# Edits to a helical minibinder against the LicT PRD domain

The starting design is a 91-residue minibinder that lays its third helix across a largely helical face of the PRD domain of LicT, a transcription antiterminator from Bacillus subtilis.

Target sequence: DIPIECMEVSEEIISYAKLQLGKKLNDSIYVSLTDHINFAIQRNQKGLDIKNALLWETKRLYKDEFAIGKEALVMVKNKTGVSLPEDEAGFIALHIVNAELNEEMP

Starting binder: SREAEIAADVRRQIKYLKKANPTLARFLERFFAGELTKKDVRTMRRIRRDVRRIQRKLRKLRVSEIPIELHDLFETAFFSLLILRKLISMQ

This is the structural model for those sequences.
């Protein structure tokens, strides 16, 4: 159901995030990020106006992860040709943060 | 219909978040200004509890089951917990 390009770019993003952060990421991120990117592309193609209500907070509290999220948008553009808005970099960053914390949960 | 029921459930669960989001932004601004209080932290912990409850109610849905125009609010509901956990941990 999910295009192979979404799976491939998700693996690329996750590998990059692991290297940039020097951390393990909970394996749930493979499914959650792939689903997110697939629907982000669909939302973009439908012209939906996406708002990340946590964008400002994410930029301030998770600077490293947000930088990875911006680079992820470049990877998506290169793989699929789709330019996703900054709000989506924020969501990608939050998926990454969630995977960090799920690995650390007691 | 099932789609309409899911949309109503999602809107109902994130209604609280719409009220809480301005509060989260205000707490972050106060944190960077060095003005966050112990009362603020207690309020953030209460909001975290409520957001965790919302997350539990929403987690049995697949993203594919949620109307596409609500995806940003759905993810915001899940990820609000990350912001709250970070702010509380910085105290």
């Amino acid at each position: 159901d999910i295009p192979i390009e979404c799976m491939e770019v998700s693996e690329e993003i996750i590998s990059y995030a692991k290297l940039q952060l020097g951390k393990k990421l909970n394996d749930s991120i493979y499914v959650s990020l792939t689903d997110h990117i697939n629907f982000a592309i669909q939302r973009n193609q439908k012209g939906l106006d996406i708002k990340n209500a946590l964008l400002w907070e994410t930029k301030r509290l998770y600077k490293d992860e947000f930088a990875i999220g911006k680079e992820a948008l470049v990877m998506v553009k290169n793989k699929t040709g789709v330019s996703l808005p900054e709000d989506e970099a924020g969501f990608i960053a939050l998926h990454i943060v969630n995977a960090e914390l799920n690995e650390e949960m007691p | 219909s099932r789609e309409a029921e899911i949309a109503a459930d999602v809107r109902r669960q994130i209604k609280y978040l719409k009220k809480a989001n301005p509060t989260l932004a205000r707490f972050l601004e106060r944190f960077f200004a060095g003005e966050l209080t112990k009362k603020d932290v207690r309020t953030m912990r209460r909001i975290r509890r409520d957001v965790r409850r919302i997350q539990r109610k929403l987690r049995k849905l697949r993203v594919s089951e949620i109307p596409i125009e609500l995806h940003d609010l759905f993810e915001t509901a899940f990820f609000s917990l990350l912001i709250l956990r970070k702010l509380i941990s910085m105290q």

Binder F79, L82 and I83 cover a mostly hydrophobic patch that includes target L54, L61, Y62, L94 and V97, while binder E75 hydrogen-bonds to target H36 and H95. On one flank, helix 1 rests against target W56, E57 and R60. On the other, a loop and the start of helix 3 meet target F39 and R43.

All structures and binding outcomes here come from computation, and none from measurement. Each step edits the best design so far, called the incumbent. Residues belong to the binder unless marked as target or LicT.

## Step 1: F32D+H71E+M90L

F32 lies against target R60, H71 touches target F39 and hydrogen-bonds to target R43, and M90 meets target L61. With these edits, the binder is predicted to bind more loosely. D32 and E71 form salt bridges with the two arginines, but L90 only grazes target L61, and L28 and E29 leave target W56. The new charge pairs apparently do not repay the lost packing.

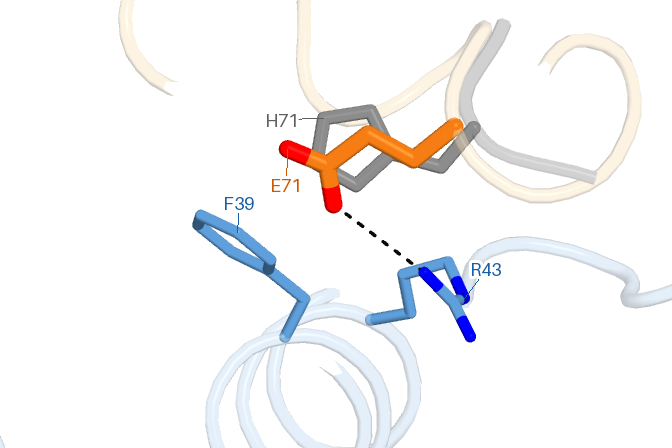
H71E beside target F39 and R43, with the old side chain gray, the new one orange and target residues blue. Dashes in these pictures mark polar contacts in a single prediction; the text counts only contacts that most of the models share.

## Step 2: V63Y+H71I

V63 and H71 both contact target F39, and H71 also bonds to target R43. Here the edits sharply lower predicted binding. The binder has no reliable placement, so new contacts cannot be read. Isoleucine cannot keep the histidine's hydrogen bond and tyrosine may crowd the loop, but neither effect is isolated.

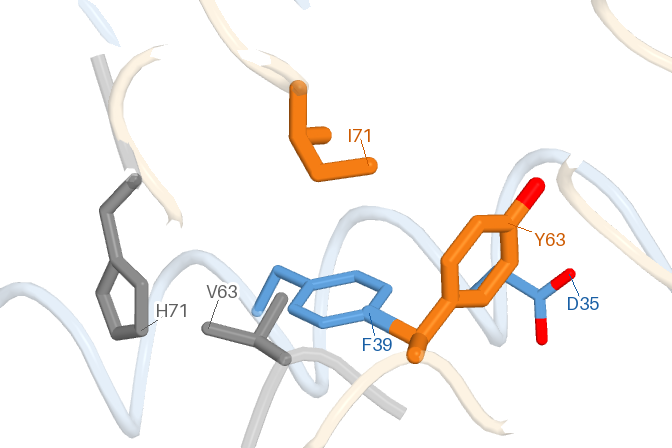
V63Y+H71I near target D35 and F39, with the old binder superposed on the new pose.

## Step 3: L28N+K86M

L28 sits against target W56, E57, R60 and L61, and K86 against target L61 and Y62. The pair amounts to a large loss for modelled binding. N28 hydrogen-bonds to target E57 but gives up target R60 and L61. M86 keeps the lysine's partners, although the backbone of L82 loses its bond to target Y62. Disturbed seating along this edge may be responsible.

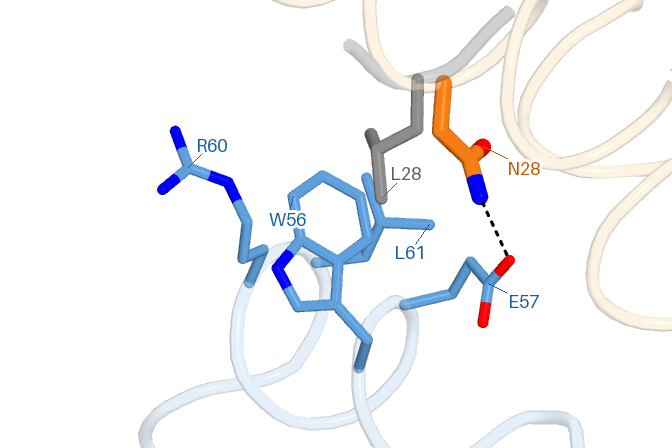
L28N with target W56, E57, R60 and L61.

## Step 4: I83A+R85I

I83 nestles among target L54, E57, L61 and Y62, while R85 touches target L101. On evaluation, these edits badly hurt predicted binding. No dependable pose emerges. Alanine probably leaves a cavity in the central patch, though R85I may contribute.

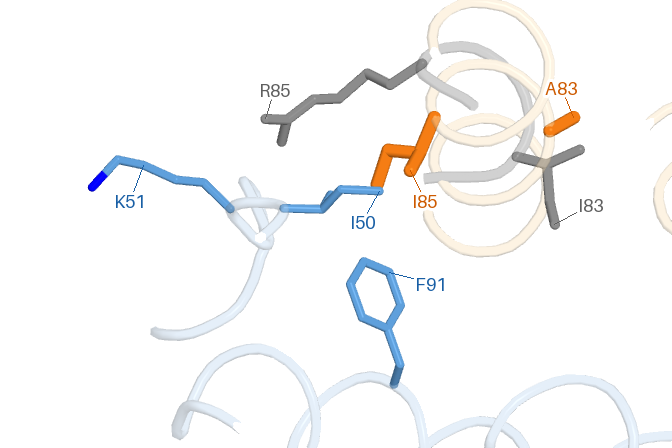
I83A+R85I with target I50, K51 and F91, the old binder overlaid on the new pose.

## Step 5: E29F+F79M

E29 contacts target W56, and F79 contacts target L94, H95 and N98. This variant is expected to bind much like the incumbent, which stays. F29 remains on target W56, and M79 settles against target F91 and L94. Elsewhere, R59 gains a salt bridge to target E103 as D72 loses its bond to the backbone of target K51. Methionine seems a workable hydrophobic substitute, although opposing effects could cancel.

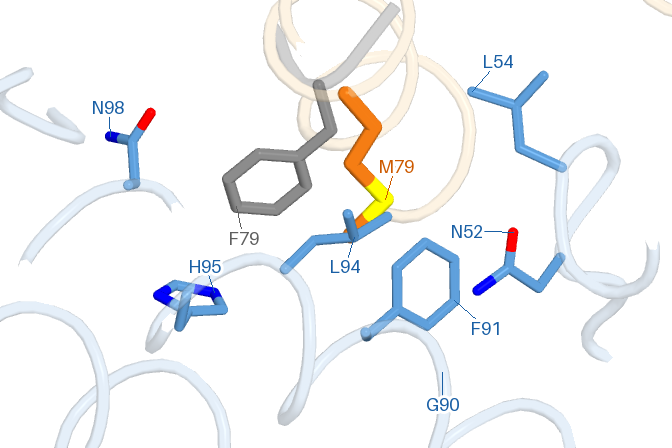
F79M among target N52, L54, G90, F91, L94, H95 and N98.

## Step 6: L24D+V63L+F79W

L24 skims target E57, V63 touches target F39, and F79 lies on target L94, H95 and N98. Here the edits lower computed binding. L63 and W79 keep those partners, and W79 adds target F91. However, L28 loses target R60 and L61 as T23 gains contacts nearby. Helix 1 may be displaced by the bulkier ring or by repulsion between D24 and target E57.

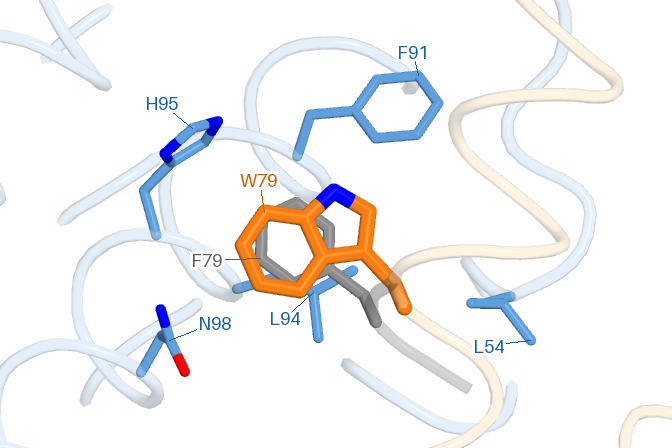
F79W with target L54, F91, L94, H95 and N98.

## Step 7: S80V+K86R

S80 lightly touches target L54, and K86 rests on target L61 and Y62. The result is a loss for predicted binding. V80 presses more fully on target L54 and R86 retains both partners, but F32, I68 and F79 lose target R60, K46 and N98, respectively. Added bulk at position 80 may prop the helix away from its seat.

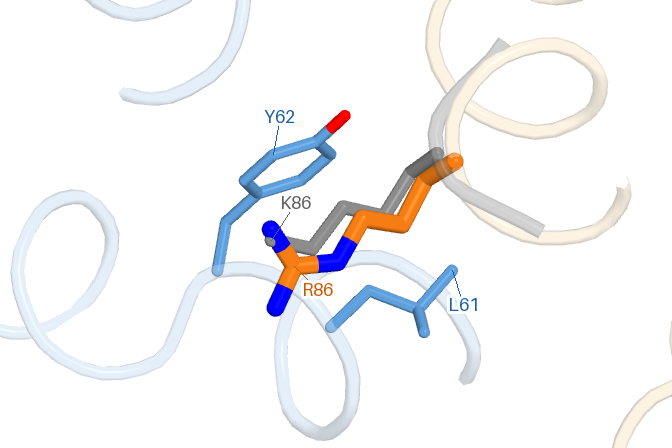
K86R beside target L61 and Y62.

## Step 8: A25Y+T76W+K86Y

A25 brushes target W56 and E57, T76 contacts target L54, and K86 contacts target L61 and Y62. When modelled, the combination severely hurts binding. The complex has no trustworthy arrangement. Three new aromatic rings plausibly overfill the interface, but no single one can be blamed.

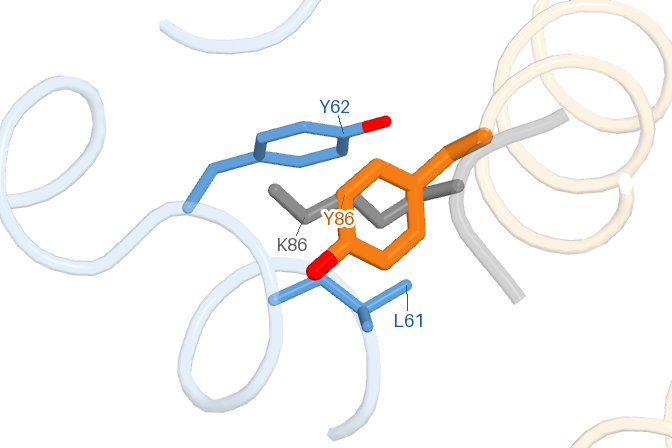
K86Y beside target L61 and Y62.

## Step 9: F32Y+E69F+L82F

F32 meets target R60, and E69 grazes target L48. L82 fits among target L94, V97 and N98, with its backbone bonded to target Y62. The edited binder is predicted to bind far more loosely. Its pose is uncertain, so contacts offer no explanation. One possibility is that a rigid phenyl ring does not fit the leucine's site.

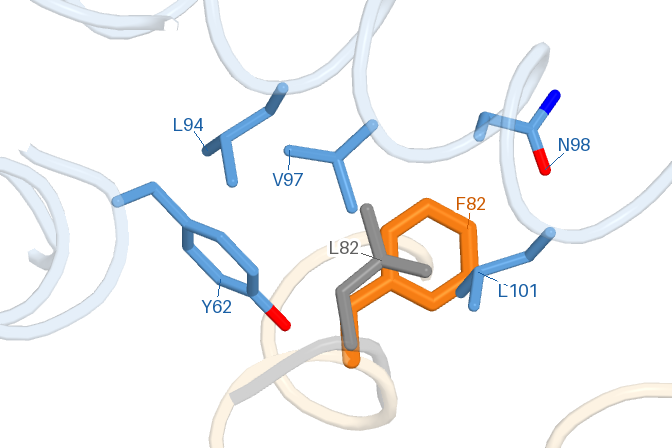
L82F among target Y62, L94, V97, N98 and L101.

## Step 10: F79L+I83K

F79 covers target L94, H95 and N98, and I83 covers target L54, E57, L61 and Y62. Here the edits greatly lower expected binding. No pose is well defined. Burying a lysine's charge among leucines is a likely cost, consistent with step 4 in suggesting that position 83 needs a substantial nonpolar side chain.

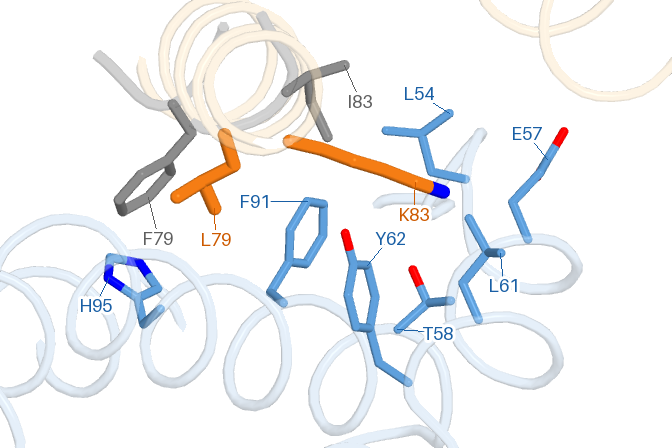
F79L+I83K with target L54, E57, T58, L61, Y62, F91 and H95, the old binder superposed on the new pose.

## Step 11: F32M+D72N

F32 touches target R60, while D72 touches target F91 and hydrogen-bonds to the backbone of target K51. The pair counts as a loss for computed binding. M32 keeps its partner, and N72 keeps the hydrogen bond while trading target F91 for target I50. L28 comes away from target W56, R60 and L61, which suggests weaker support from helix 1.

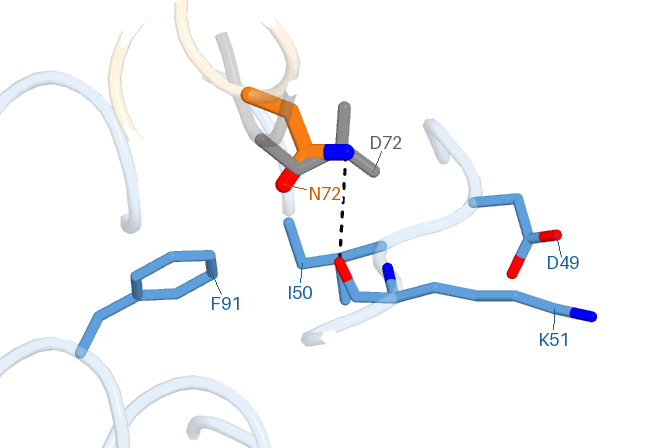
D72N with target D49, I50, K51 and F91.

## Step 12: V63P+F78Y

V63, in the loop, contacts target F39, and F78, in helix 3, has no lasting target contact. On evaluation, the edits help predicted binding, and both enter the incumbent. P63 stays on target F39, and Y78 just reaches target N98. These small contact changes explain little. Proline may stiffen the loop, and the tyrosine hydroxyl may suit the neighboring amide.

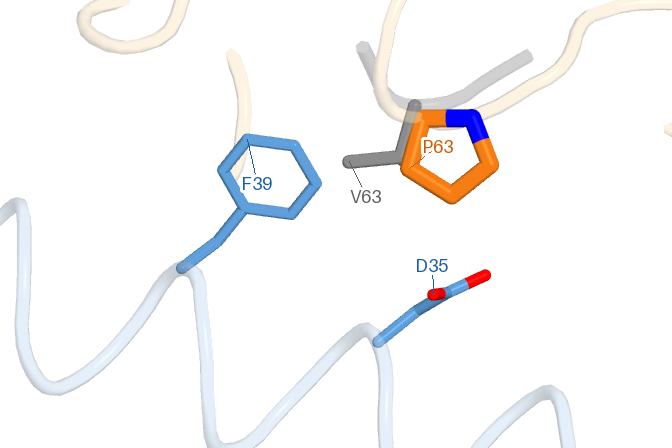
V63P near target D35 and F39.

## Step 13: I68L+S80G+R85K

I68 lies against target F39, Q42, R43, K46 and L48. S80 skims target L54, and R85 skims target L101 and M105. This variant is expected to bind more loosely than the new incumbent. L68 and G80 keep the same partners, and K85 forms a salt bridge with target E103. Meanwhile L28 loses target R60 and L61, so as in step 1, a new charge pair may fail to offset changes along helix 1.

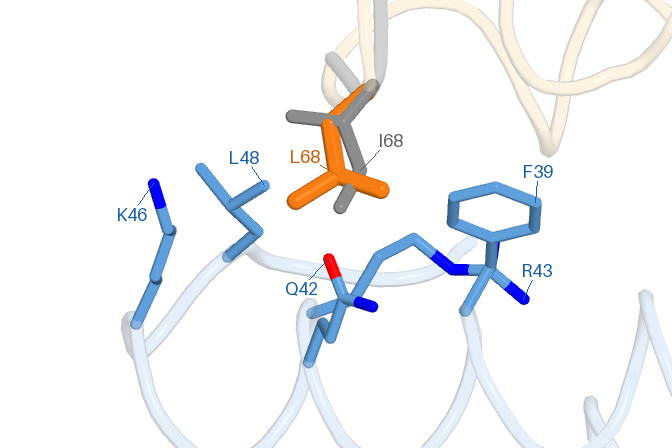
I68L among target F39, Q42, R43, K46 and L48.

## Step 14: L24H+D72T

L24 brushes target E57, and D72 touches target F91 while bonding to the backbone of target K51. Here the edits lower modelled binding. H24 remains peripheral, and T72 contacts target R43, I50 and F91 without the backbone bond. Y78 gains a hydrogen bond to target N98, but L28 loses target E57 and L61 and P63 loses target F39. Loosening on both flanks is a plausible cause.

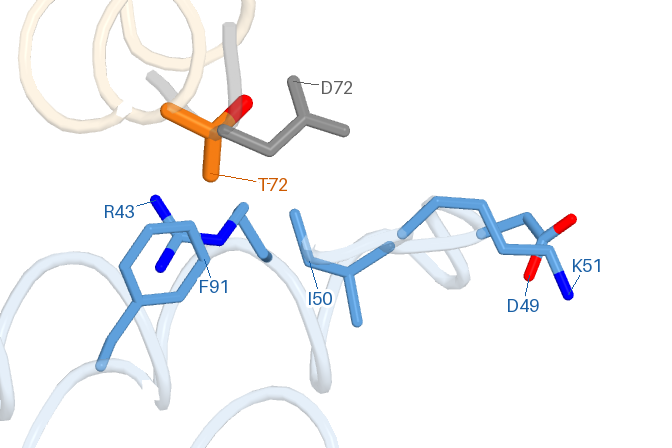
D72T with target R43, D49, I50, K51 and F91.

## Step 15: L28R+I68D+S80G

L28 rests on target W56, E57, R60 and L61, and I68 on target F39, Q42, R43, K46 and L48. S80 grazes target L54. The combination is a gain for predicted binding, and all three edits are carried forward.

The pose shifts. R28 now lies on target L54 and D68 on target F39, while G80 stays in light contact with target L54. D72 forms a salt bridge with target R43, which loses its hydrogen bond to H71. Y78 bonds to target N98, and P63 leaves target F39. The new charges may favor this seating by placing arginine toward target E57 and aspartate toward target R43. S80G also appears in step 13, so it is unlikely to explain the gain alone.

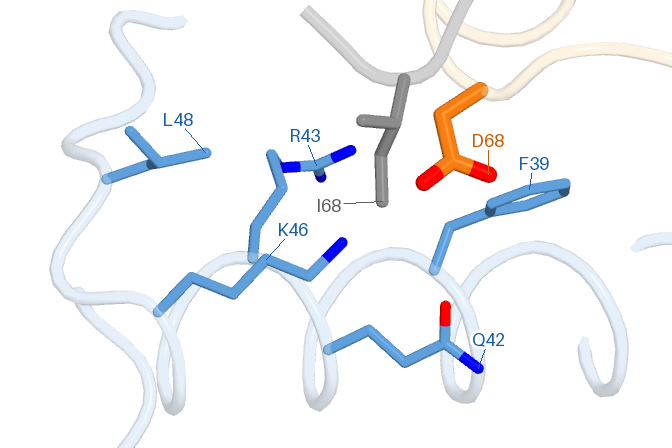
I68D with target F39, Q42, R43, K46 and L48.

## Step 16: D72N+G80S

D72 holds the salt bridge to target R43, and G80 lightly touches target L54. When modelled, these edits help binding, and both join the incumbent. N72 only brushes target I50 and F91, the restored S80 still grazes target L54, and D68 takes over the salt bridge. Neutralizing position 72 may relieve repulsion between aspartates a helical turn apart. That would fit step 11, where D72N appears without D68 in a weaker design. Serine may also steady the helix better than glycine.

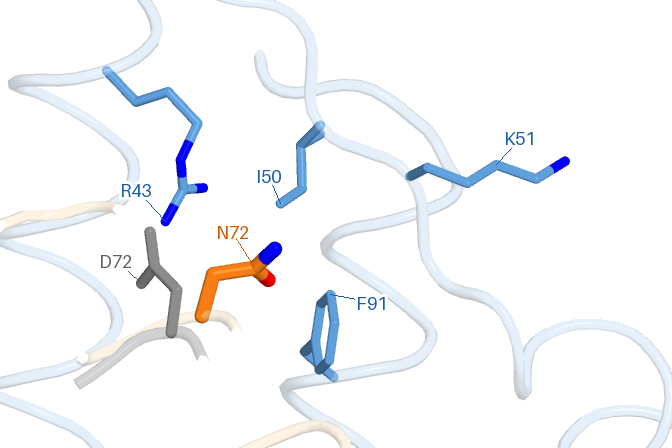
D72N with target R43, I50, K51 and F91.

## Step 17: P22A+M44A+P63V

P22 in helix 1 and M44 in helix 2 make no persistent target contact, and P63 now touches target I2. The variant is predicted to bind about as well as the incumbent, which is retained. Both alanines stay off the interface, and V63 contacts target I2 and F39. Proline at position 63 therefore seems dispensable in this pose.

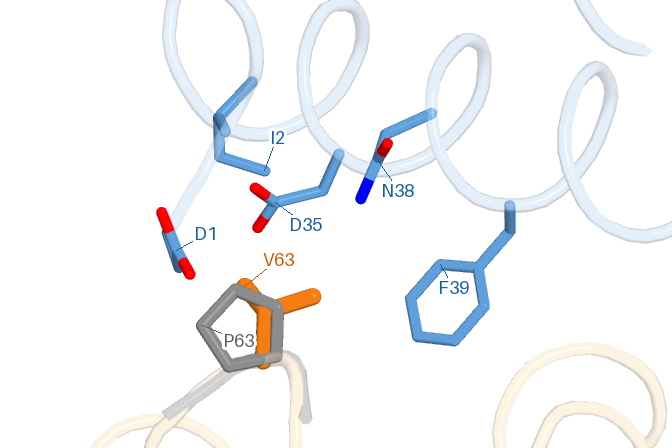
P63V with target D1, I2, D35, N38 and F39.

## The design with L28R+V63P+I68D+D72N+F78Y

The best design overall comes from step 16. It is predicted to bind far better than the start, with a confidently modelled interface.

Final binder: SREAEIAADVRRQIKYLKKANPTLARFRERFFAGELTKKDVRTMRRIRRDVRRIQRKLRKLRPSEIPDELHNLFETAYFSLLILRKLISMQ

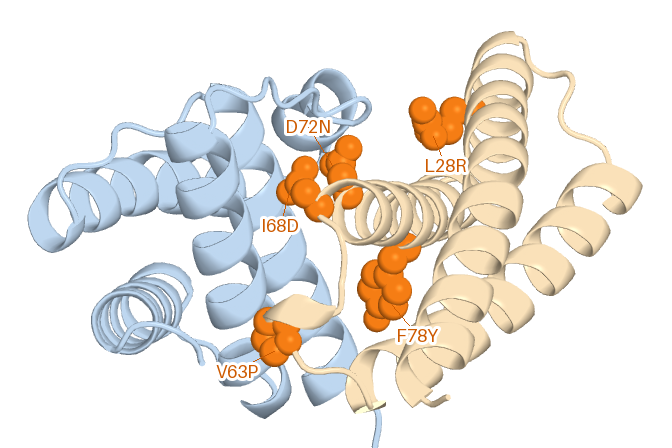
The whole final complex, with the target pale blue, the binder pale orange and side chains that differ from the start as orange spheres.

## What LicT wants from a binder

The predictions favor a hydrophobic stripe along helix 3. F79 covers target F91, L94 and H95, L82 fits among target Y62, V97, N98 and L101, and I83 meets target L54, E57 and L94. K86, L87 and M90 gather around target L61. Aliphatic side chains appear to suit positions 82 and 83, and phenylalanine or perhaps methionine suits position 79.

Around that stripe, the favored design matches polar partners: E75 with target H36 and H95, Y78 with target N98, R28 with target E57, and D68 with target R43. Once position 68 is acidic, a neutral amide seems preferable at position 72. On the flanks, F32 rests on target W56, and I66 and H71 on target F39.

The predictions disfavor combinations that shrink or charge position 83, add bulk at positions 76, 79, 80 or 82, or replace H71 or K86. An added salt bridge does not ensure a predicted gain. Because every step changes several residues, these preferences are inferences, and they can depend on the pose and on neighboring side chains.